# Substitutions in a nanobody designed against a GntR family regulator

The target was a GntR family transcriptional regulator from Alcaligenaceae, possibly a single domain of it.

Target sequence: MRSIVGDLLLLRLGDASDGPMNQRLYRAIREAILDGTLPGDTRLPATRDLAAELSIARNTVVHVYAQLQAEGYTRSRQGNGTFVTASVPDAHLATGRSRRHQANGPSGPVLSD

Starting nanobody, numbered sequentially along the chain: QVQLQESGGGLVQAGGSLRLSCAASGNIPPIASNGWYRQAPGKERELVASINNNDVPLYADSVKGRFTISRDNAKNTVYLQMNSLKPEDTAVYYCAAWTLFSGDGDSDYYVLYIYWGQGTQVTVSS

Backbone model:
Amino acid sequence: MRSIVGDLLLLRLGDASDGPMNQRLYRAIREAILDGTLPGDTRLPATRDLAAELSIARNTVVHVYAQLQAEGYTRSRQGNGTFVTASVPDAHLATGRSRRHQANGPSGPVLSD
Amino acid sequence: QVQLQESGGGLVQAGGSLRLSCAASGNIPPIASNGWYRQAPGKERELVASINNNDVPLYADSVKGRFTISRDNAKNTVYLQMNSLKPEDTAVYYCAAWTLFSGDGDSDYYVLYIYWGQGTQVTVSS
């Protein structure tokens, strides 16, 4: 049984004609973060769990998570998992400052953790 | 309390179209995403389409180009337009709504809320 995150990522994976699994998974997660499907502070599944949910090698998930973290899309919290980085959207906000819009942004200065 | 009510299912011939509607009532978080799952007899429930709070849609490969998800936030209603229906689309279709964040933005925890409709039968005859 897949989590909601697993279901959403499965929809983005495509098939083997779209490239190797590591590239497809990296793209799926990155695009989900950038378009708001996985908002800031979303907890990603553990690497073992996501690998099982998607029926892929655990090392593939480990390497993808490491790349996302190195590029600043996610952060680890010691003993508590991997989370989508809270970031300020690169587009101007349509309604100015709103508490509901802060779900996609950092608390305090830009890109804080 | 959130309640989801599907409508628009029924019997249709292959090649036909149906539009499913999912009306939401109650205190839905404004950042909720929506989706449509389906479950055919003897199979696991699968996500076939989703739409996030920025109105970005996603589709399973099996329905791309044939199904369209949309949302009318003023009516709290989500739609699934199903064109070019095939017998393998026969299933119970469930509307879902969910959130993936903590609710307050500052918490070290996030809370997953997911709400399900009761389902509507779609039957596609050959």
């Amino acid at each position: 049984m897949r989590s909601i995150v697993g279901d959403l990522l499965l929809l983005r994976l495509g098939d083997a004609s779209d490239g190797p699994m590591n590239q497809r998974l990296y793209r799926a997660i990155r695009e989900a973060i950038l378009d708001g499907t996985l908002p800031g502070d979303t907890r990603l599944p553990a690497t073992r769990d996501l690998a099982a949910e998607l029926s892929i090698a655990r090392n593939t998930v480990v390497h993808v998570y490491a790349q996302l973290q190195a590029e600043g899309y996610t952060r680890s919290r010691q003993g508590n998992g991997t989370f989508v980085t809270a970031s300020v959207p690169d587009a101007h906000l349509a309604t100015g400052r709103s508490r509901r819009h802060q779900a996609n942004g950092p608390s305090g200065p830009v890109l804080s953790d | 309390q959130v309640q989801l009510q599907e409508s628009g299912g029924g019997l249709v011939q292959a090649g036909g179209s149906l539009r499913l509607s999912c009306a939401a009532s109650g205190n839905i978080p404004p950042i909720a995403s929506n989706g449509w799952y389906r479950q055919a007899p003897g199979k696991e429930r699968e996500l076939v389409a989703s739409i996030n709070n920025n109105d970005v849609p996603l589709y399973a490969d099996s329905v791309k180009g044939r199904f369209t998800i949309s949302r009318d936030n003023a009516k709290n209603t989500v739609y699934l337009q199903m064109n070019s229906l095939k017998p393998e689309d026969t299933a119970v279709y469930y509307c879902a709504a969910w959130t993936l964040f903590s609710g307050d933005g500052d918490s070290d925890y996030y809370v997953l809320y997911i709400y399900w409709g009761q389902g509507t039968q779609v039957t596609v005859s050959s």

All structures and binding outcomes here were predicted by computation, and none was measured.

## Candidate 1

N54Y+L58N+G105M was predicted to be harmful, so the starting nanobody remained the working design. In CDR2, Asn54 had hydrogen-bonded to the backbone of target Asp35, whereas Tyr54 rested against target Gly36. Binder Asn58 kept the leucine's contacts with target Leu11 and Arg12, but a polar amide may have been a poorer partner for their hydrocarbon portions. CDR3 position 105 made no lasting contact as either residue. The nanobody shifted, and no single substitution could be blamed.

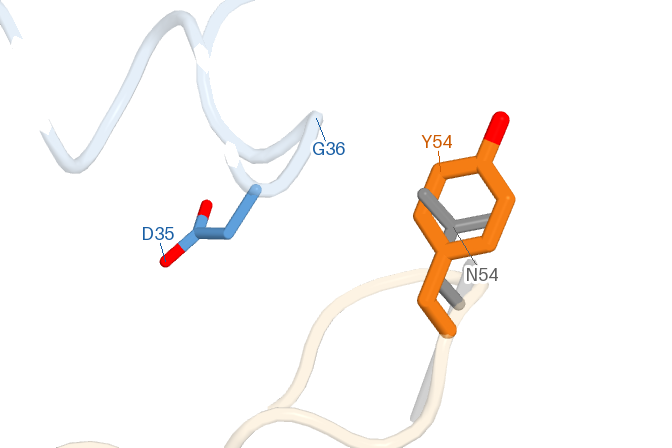
N54Y beside target Asp35 and Gly36, with the old side chain in gray, the new one in orange and target residues in blue. Throughout, dashed lines are the polar contacts of just the one model drawn; the text counts only contacts that most of the models share.

## Candidate 2

The prediction for L58Y+Y110W+L112M was a harmful effect, and the set was dropped. Binder Tyr58 added a hydrogen bond to target Arg12. In CDR3, Met112 reached target Leu8 as well as Ile4, while Trp110 traded packing on target Arg43 for Asp41 and His101 and paired its backbone with those of Asp41 and Arg43. As the nanobody moved, however, its Asn52 and Asn54 lost their hydrogen bonds to the target, a cost that may have outweighed the gains.

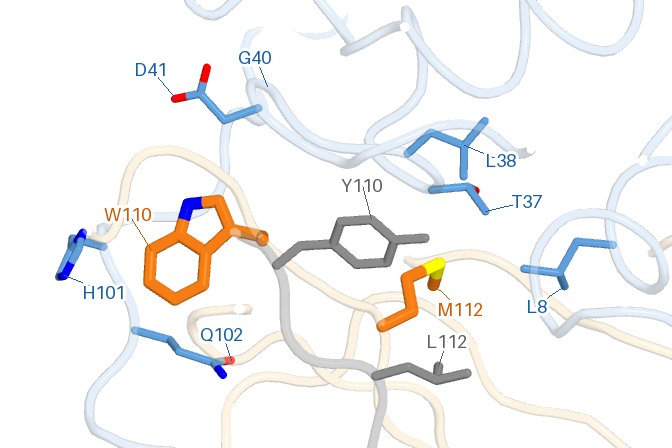
Y110W+L112M among target residues including Leu8, Asp41 and His101.

## Candidate 3

P30L+L58P+S107D was predicted to be very harmful. CDR1 position 30 had no steady contact before or after, and CDR3 Asp107 lost the serine's faint touch on target Arg77. Binder Pro58 still met target Leu11 and Arg12, but nearby Asn54 and Val56 of CDR2 let go of target Asp35. Proline restricts the backbone and lacks an amide hydrogen, so it may have distorted this segment.

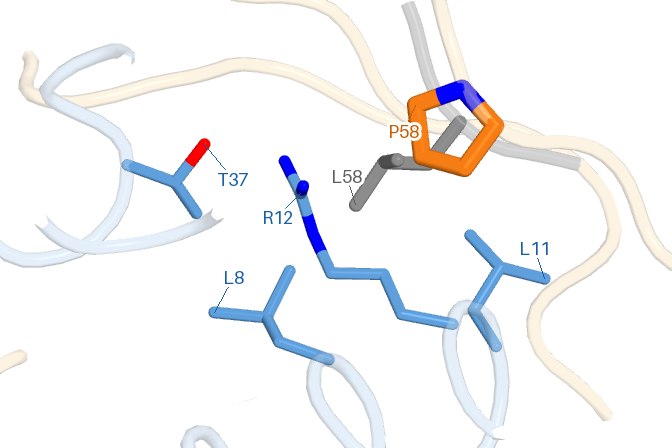
L58P with target Leu8, Leu11, Arg12 and Thr37.

## Candidate 4

Together, N54A+V56F+S107I came out as harmful in the prediction. Binder Ala54 had no side-chain amide to bond with the backbone of target Asp35. Binder Val56 had packed against that aspartate, but the larger Phe56 only grazed it and target Arg12. In CDR3, Ile107 gave up a marginal contact with target Arg77. A looser fit around target Asp35 was one plausible cause.

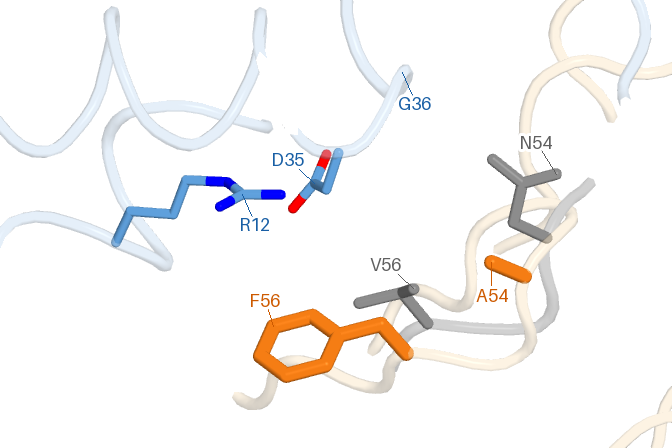
N54A+V56F near target Arg12, Asp35 and Gly36.

## Candidate 5

On its own, L58F was predicted to be harmful. The CDR2 leucine had lain against both target Leu11 and Arg12, while the phenylalanine kept only Arg12. In the shifted complex, binder Ala32 gained contact with target Pro39, but binder Asn52 lost its hydrogen bond to target Thr37 and binder Val56 left target Asp35. The ring apparently fitted less well in this sequence.

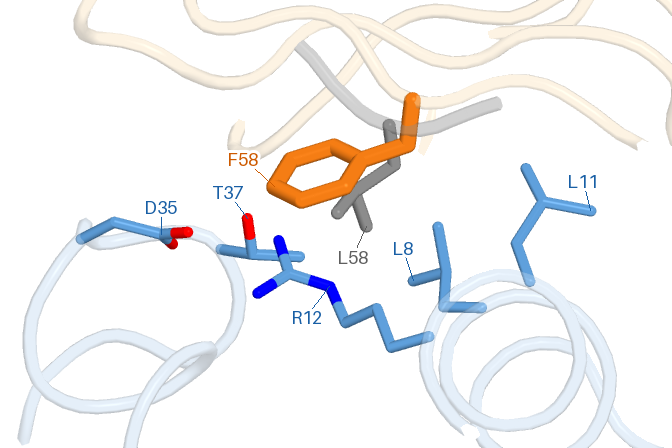
L58F alongside target Leu8, Leu11, Arg12, Asp35 and Thr37.

## Candidate 6

L112I, in CDR3, had a harmful predicted effect. Isoleucine retained the leucine's contact with target Ile4 and added Thr42, while binder Tyr109 and Tyr110 settled against target Arg43 and Asp41, respectively. These contacts did not explain the result.

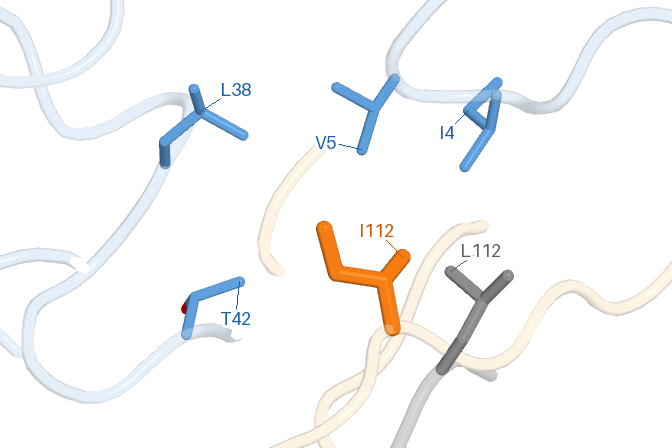
L112I with target Ile4, Val5, Leu38 and Thr42.

## Candidate 7

N52F+L58I+G105F was predicted to be severely harmful. The nanobody could not be placed reliably on the target, so its new contacts were unknown. Binder Asn52 had hydrogen-bonded to target Thr37 and the backbone of Asp35, which a phenylalanine side chain cannot do. That may have contributed, though the branched isoleucine at 58 and the loss of a flexible CDR3 glycine were also possible causes.

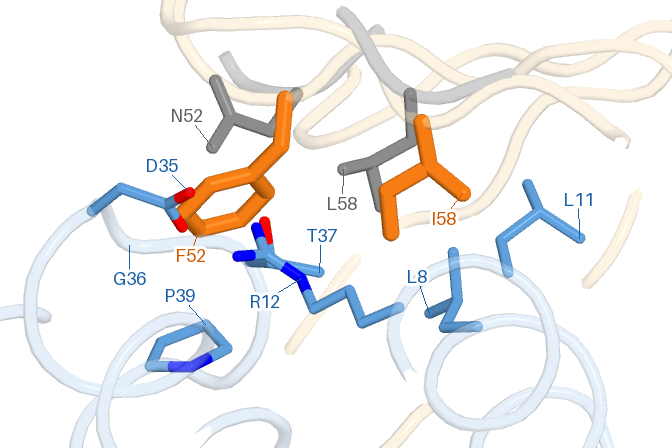
N52F+L58I laid onto the working design's pose, near target Leu11, Arg12, Asp35 and Thr37.

## Candidate 8

With P30D+S50I+Y110D, the predicted effect was very harmful, and the starting sequence stayed in place. Binder Asp30 made no steady contact, and CDR2 Ile50 packed against target Leu8, which serine had only brushed. Binder Tyr110 had leaned on target Arg43. Its replacement formed backbone hydrogen bonds with target Asp41 and Arg43 but brought a negative charge close to Asp41, so repulsion was a likely contributor. Binder Asp108 also lost its salt bridge to target Arg77, and binder Leu47 and Leu112 parted from target Leu8 and Ile4, respectively.

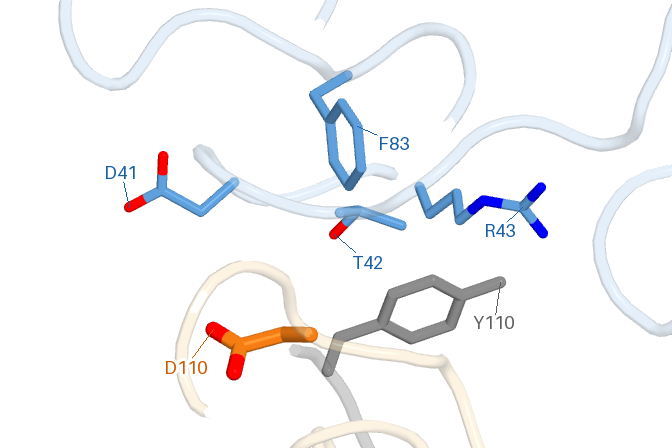
Y110D beside target Asp41, Thr42, Arg43 and Phe83.

## Candidate 9

L58F+W98F+D108S was predicted to be helpful and became the working design. In CDR3, Phe98 covered target Ile4 and Leu8 as the bulkier tryptophan had. Binder Ser108 kept a backbone hydrogen bond to target Arg77 without the aspartate's packing or salt bridge. Binder Phe58 met both target Leu11 and Arg12, unlike in candidate 5, suggesting that its fit depended on the accompanying substitutions.

The nanobody also resettled, bringing its Ala32, Asn52 and Tyr109 against target Pro39, Asp35 and Arg43, respectively. The original hydrogen bonds of binder Asn52 and Asn54 disappeared, although Asn52 now bonded to target Asp35 in a different way. The smaller ring at 98 may have allowed this arrangement, but this candidate alone could not assign credit.

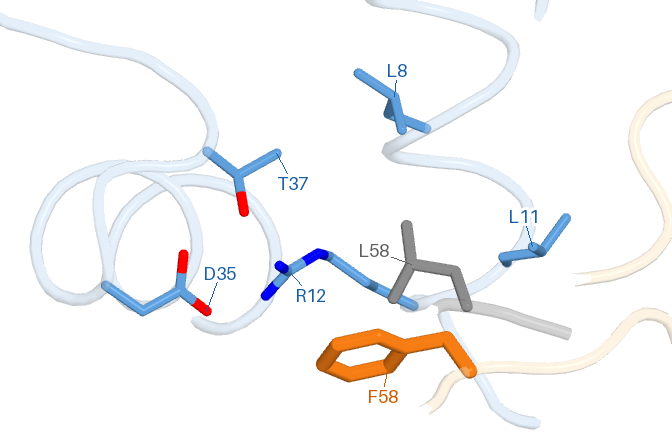
L58F shown with target Leu8, Leu11, Arg12, Asp35 and Thr37.

## Candidate 10

The single substitution L100A was helpful by prediction and was carried forward in the working design. Both leucine and alanine at this CDR3 position packed against target Pro39, and the pose shifted. A methyl group may have let the loop sit more comfortably against the proline, though the unchanged contact left the reason uncertain.

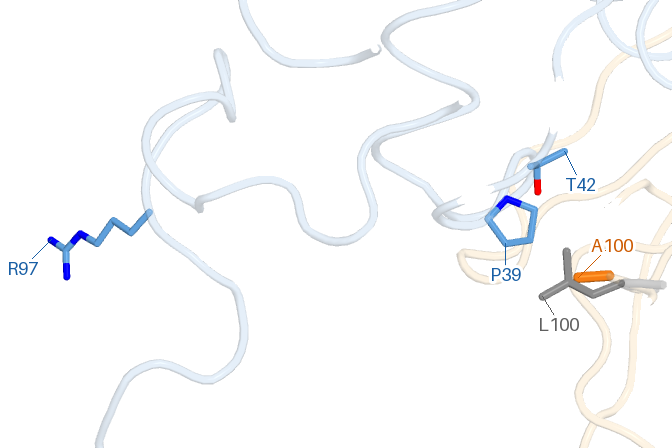
L100A near target Pro39, Thr42 and Arg97.

## Candidate 11

S50Y+N52T+F58I, all in CDR2, was predicted to be harmless but offered no clear gain, so it was not kept. Where Ser50 had only skimmed target Leu8 and Leu11, Tyr50 packed against both and hydrogen-bonded to target Arg12 and the Leu8 backbone. Binder Thr52 stayed against target Asp35 but lost the hydrogen bond, and binder Ile58 preserved the contacts with target Leu11 and Arg12. Gains and losses may have cancelled.

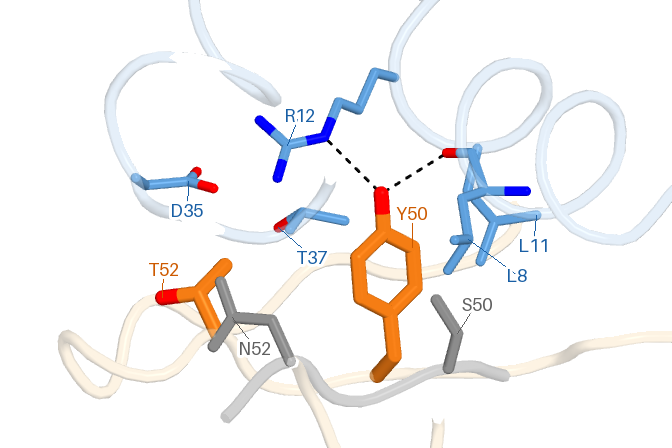
S50Y+N52T among target Leu8, Leu11, Arg12, Asp35 and Thr37.

## Candidate 12

For S33H+N52R+S108E, the prediction was strongly harmful, with no dependable placement of the nanobody. Previously, CDR1 Ser33 had lightly touched target Leu8 and Thr37, binder Asn52 had bonded to target Asp35, and binder Ser108 had made a backbone hydrogen bond to target Arg77. The new arginine and glutamate were opposite in charge to those last two partners, yet all three replacements were larger, and crowding may have prevailed.

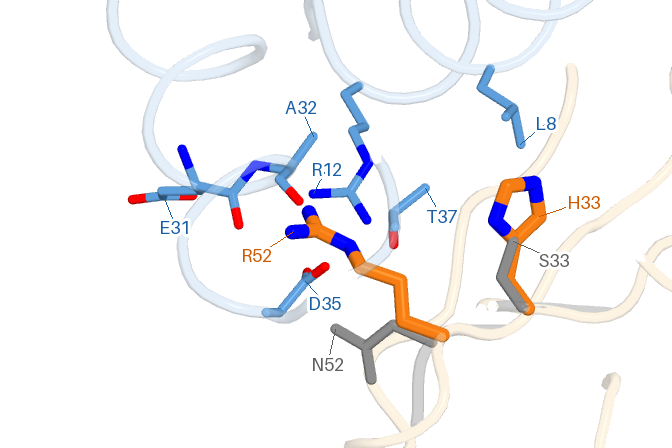
S33H+N52R overlaid on the working design's pose, with target residues including Leu8, Asp35 and Thr37.

## Candidate 13

Y113E was predicted to be very harmful and left the binding arrangement unresolved. CDR3 Tyr113 had only grazed target Ile4, too little contact to explain so large an effect. The tyrosine may have supported the shape of the loop in a way that a flexible, charged glutamate could not.

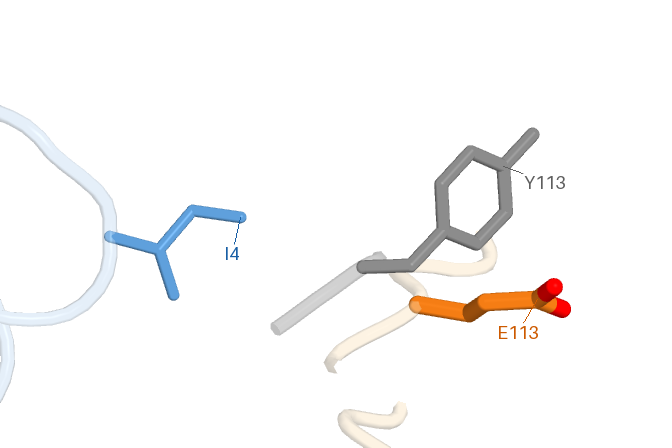
Y113E laid onto the working design's pose beside target Ile4.

## Candidate 14

At the same position, Y113F was very harmful according to the prediction. Phenylalanine brushed target Ile4 just as tyrosine had, but the nanobody moved and its Ala100 lost contact with target Pro39. Since only a hydroxyl had been removed, a ring alone appeared insufficient. Taken with Y113E, this suggested that the whole tyrosine helped position CDR3.

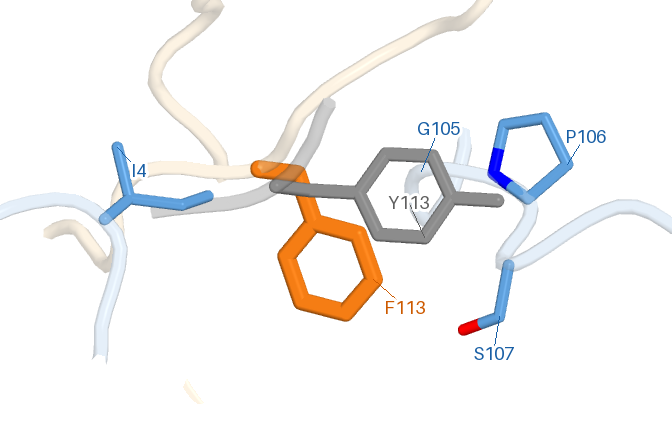
Y113F with target Ile4, Gly105, Pro106 and Ser107, the old binder laid onto the new pose.

## Candidate 15

F98W, which restored the starting residue, was predicted to be highly harmful, so Phe98 stayed. Either ring packed against target Ile4 and Leu8, but the pose changed, perhaps because tryptophan needed more room against the helix. This reversal isolated one substitution from candidate 9 and showed that the predictions strongly preferred phenylalanine, at least in a binder carrying Phe58, Ala100 and Ser108.

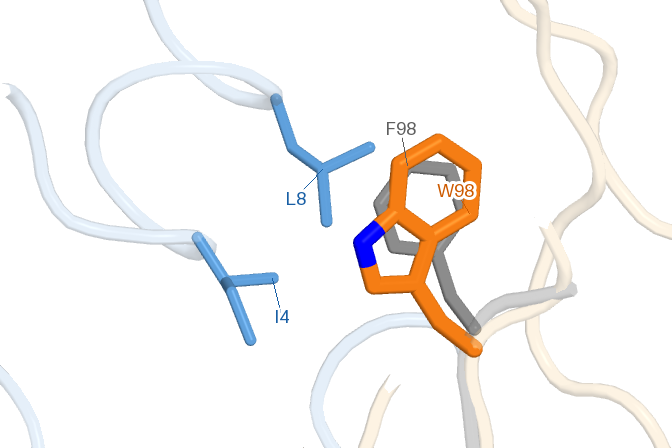
F98W against target Ile4 and Leu8, the old binder laid onto the new pose.

## Candidate 16

S50W+Y109W+Y110K had a very harmful predicted effect and was set aside. In CDR3, Trp109 still met target Arg43 and Phe83, and Lys110 retained both the packing on target Asp41 and the backbone pairing with Asp41 and Arg43. Binder Trp50 pressed against target Leu8 and Thr37, where serine had made little contact. Although binder Asn54 regained its bond to the target Asp35 backbone, binder Ala32 and Ala100 left target Pro39, and binder Asn52 stopped packing on Asp35. The bulky Trp50 may have displaced them, but it was never tested alone.

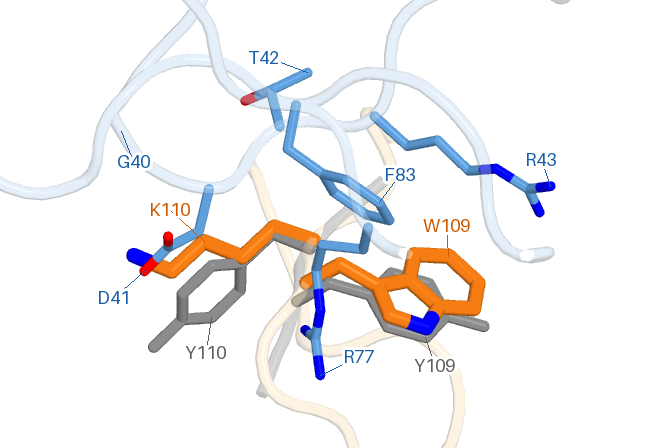
Y109W+Y110K among target residues including Asp41, Arg43, Arg77 and Phe83.

## The final design

The best design was candidate 10, carrying L58F+W98F+L100A+D108S. It was predicted to bind far better than the starting nanobody, and its interface was modelled with confidence.

Final sequence: QVQLQESGGGLVQAGGSLRLSCAASGNIPPIASNGWYRQAPGKERELVASINNNDVPFYADSVKGRFTISRDNAKNTVYLQMNSLKPEDTAVYYCAAFTAFSGDGDSSYYVLYIYWGQGTQVTVSS

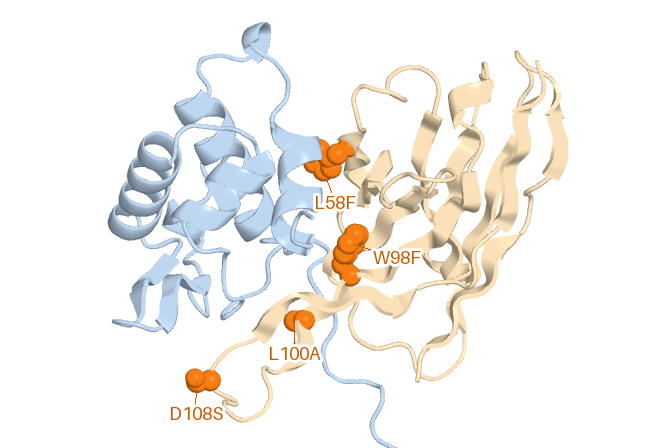
The whole final complex, with the target in pale blue, the binder in pale orange and the side chains of L58F+W98F+L100A+D108S as orange spheres.

## What this target wanted from a binder

The predictions favored hydrophobic side chains of suitable size along the target's first helix. Binder Phe98, Leu112 and Ile114 gathered around target Ile4, binder Phe98 and framework Leu47 covered target Leu8, and binder Phe58 lay against target Leu11 and Arg12. Framework Tyr37 added a hydrogen bond to target Asp7.

Beyond that helix, the favored design placed small residues, Ala32 and Ala100, against target Pro39, and polar Asn52 against target Asp35. Aromatic binder Tyr109 rested on target Arg43 and Phe83. Backbone hydrogen bonds joined binder Tyr110 to target Asp41 and Arg43, and binder Ser108 to target Arg77, where a salt bridge appeared dispensable.

Single substitutions in the binder argued for keeping Tyr113 despite its slight contact, and for avoiding tryptophan at 98 and isoleucine at 112. Combined substitutions warned, less certainly, against proline at 58, bulky residues at 52, tryptophan at 50 and a negative charge near target Asp41. Phe58 was predicted to be harmful alone yet belonged to the best design, so the predictions favored side chains that fitted together over those that merely added contacts.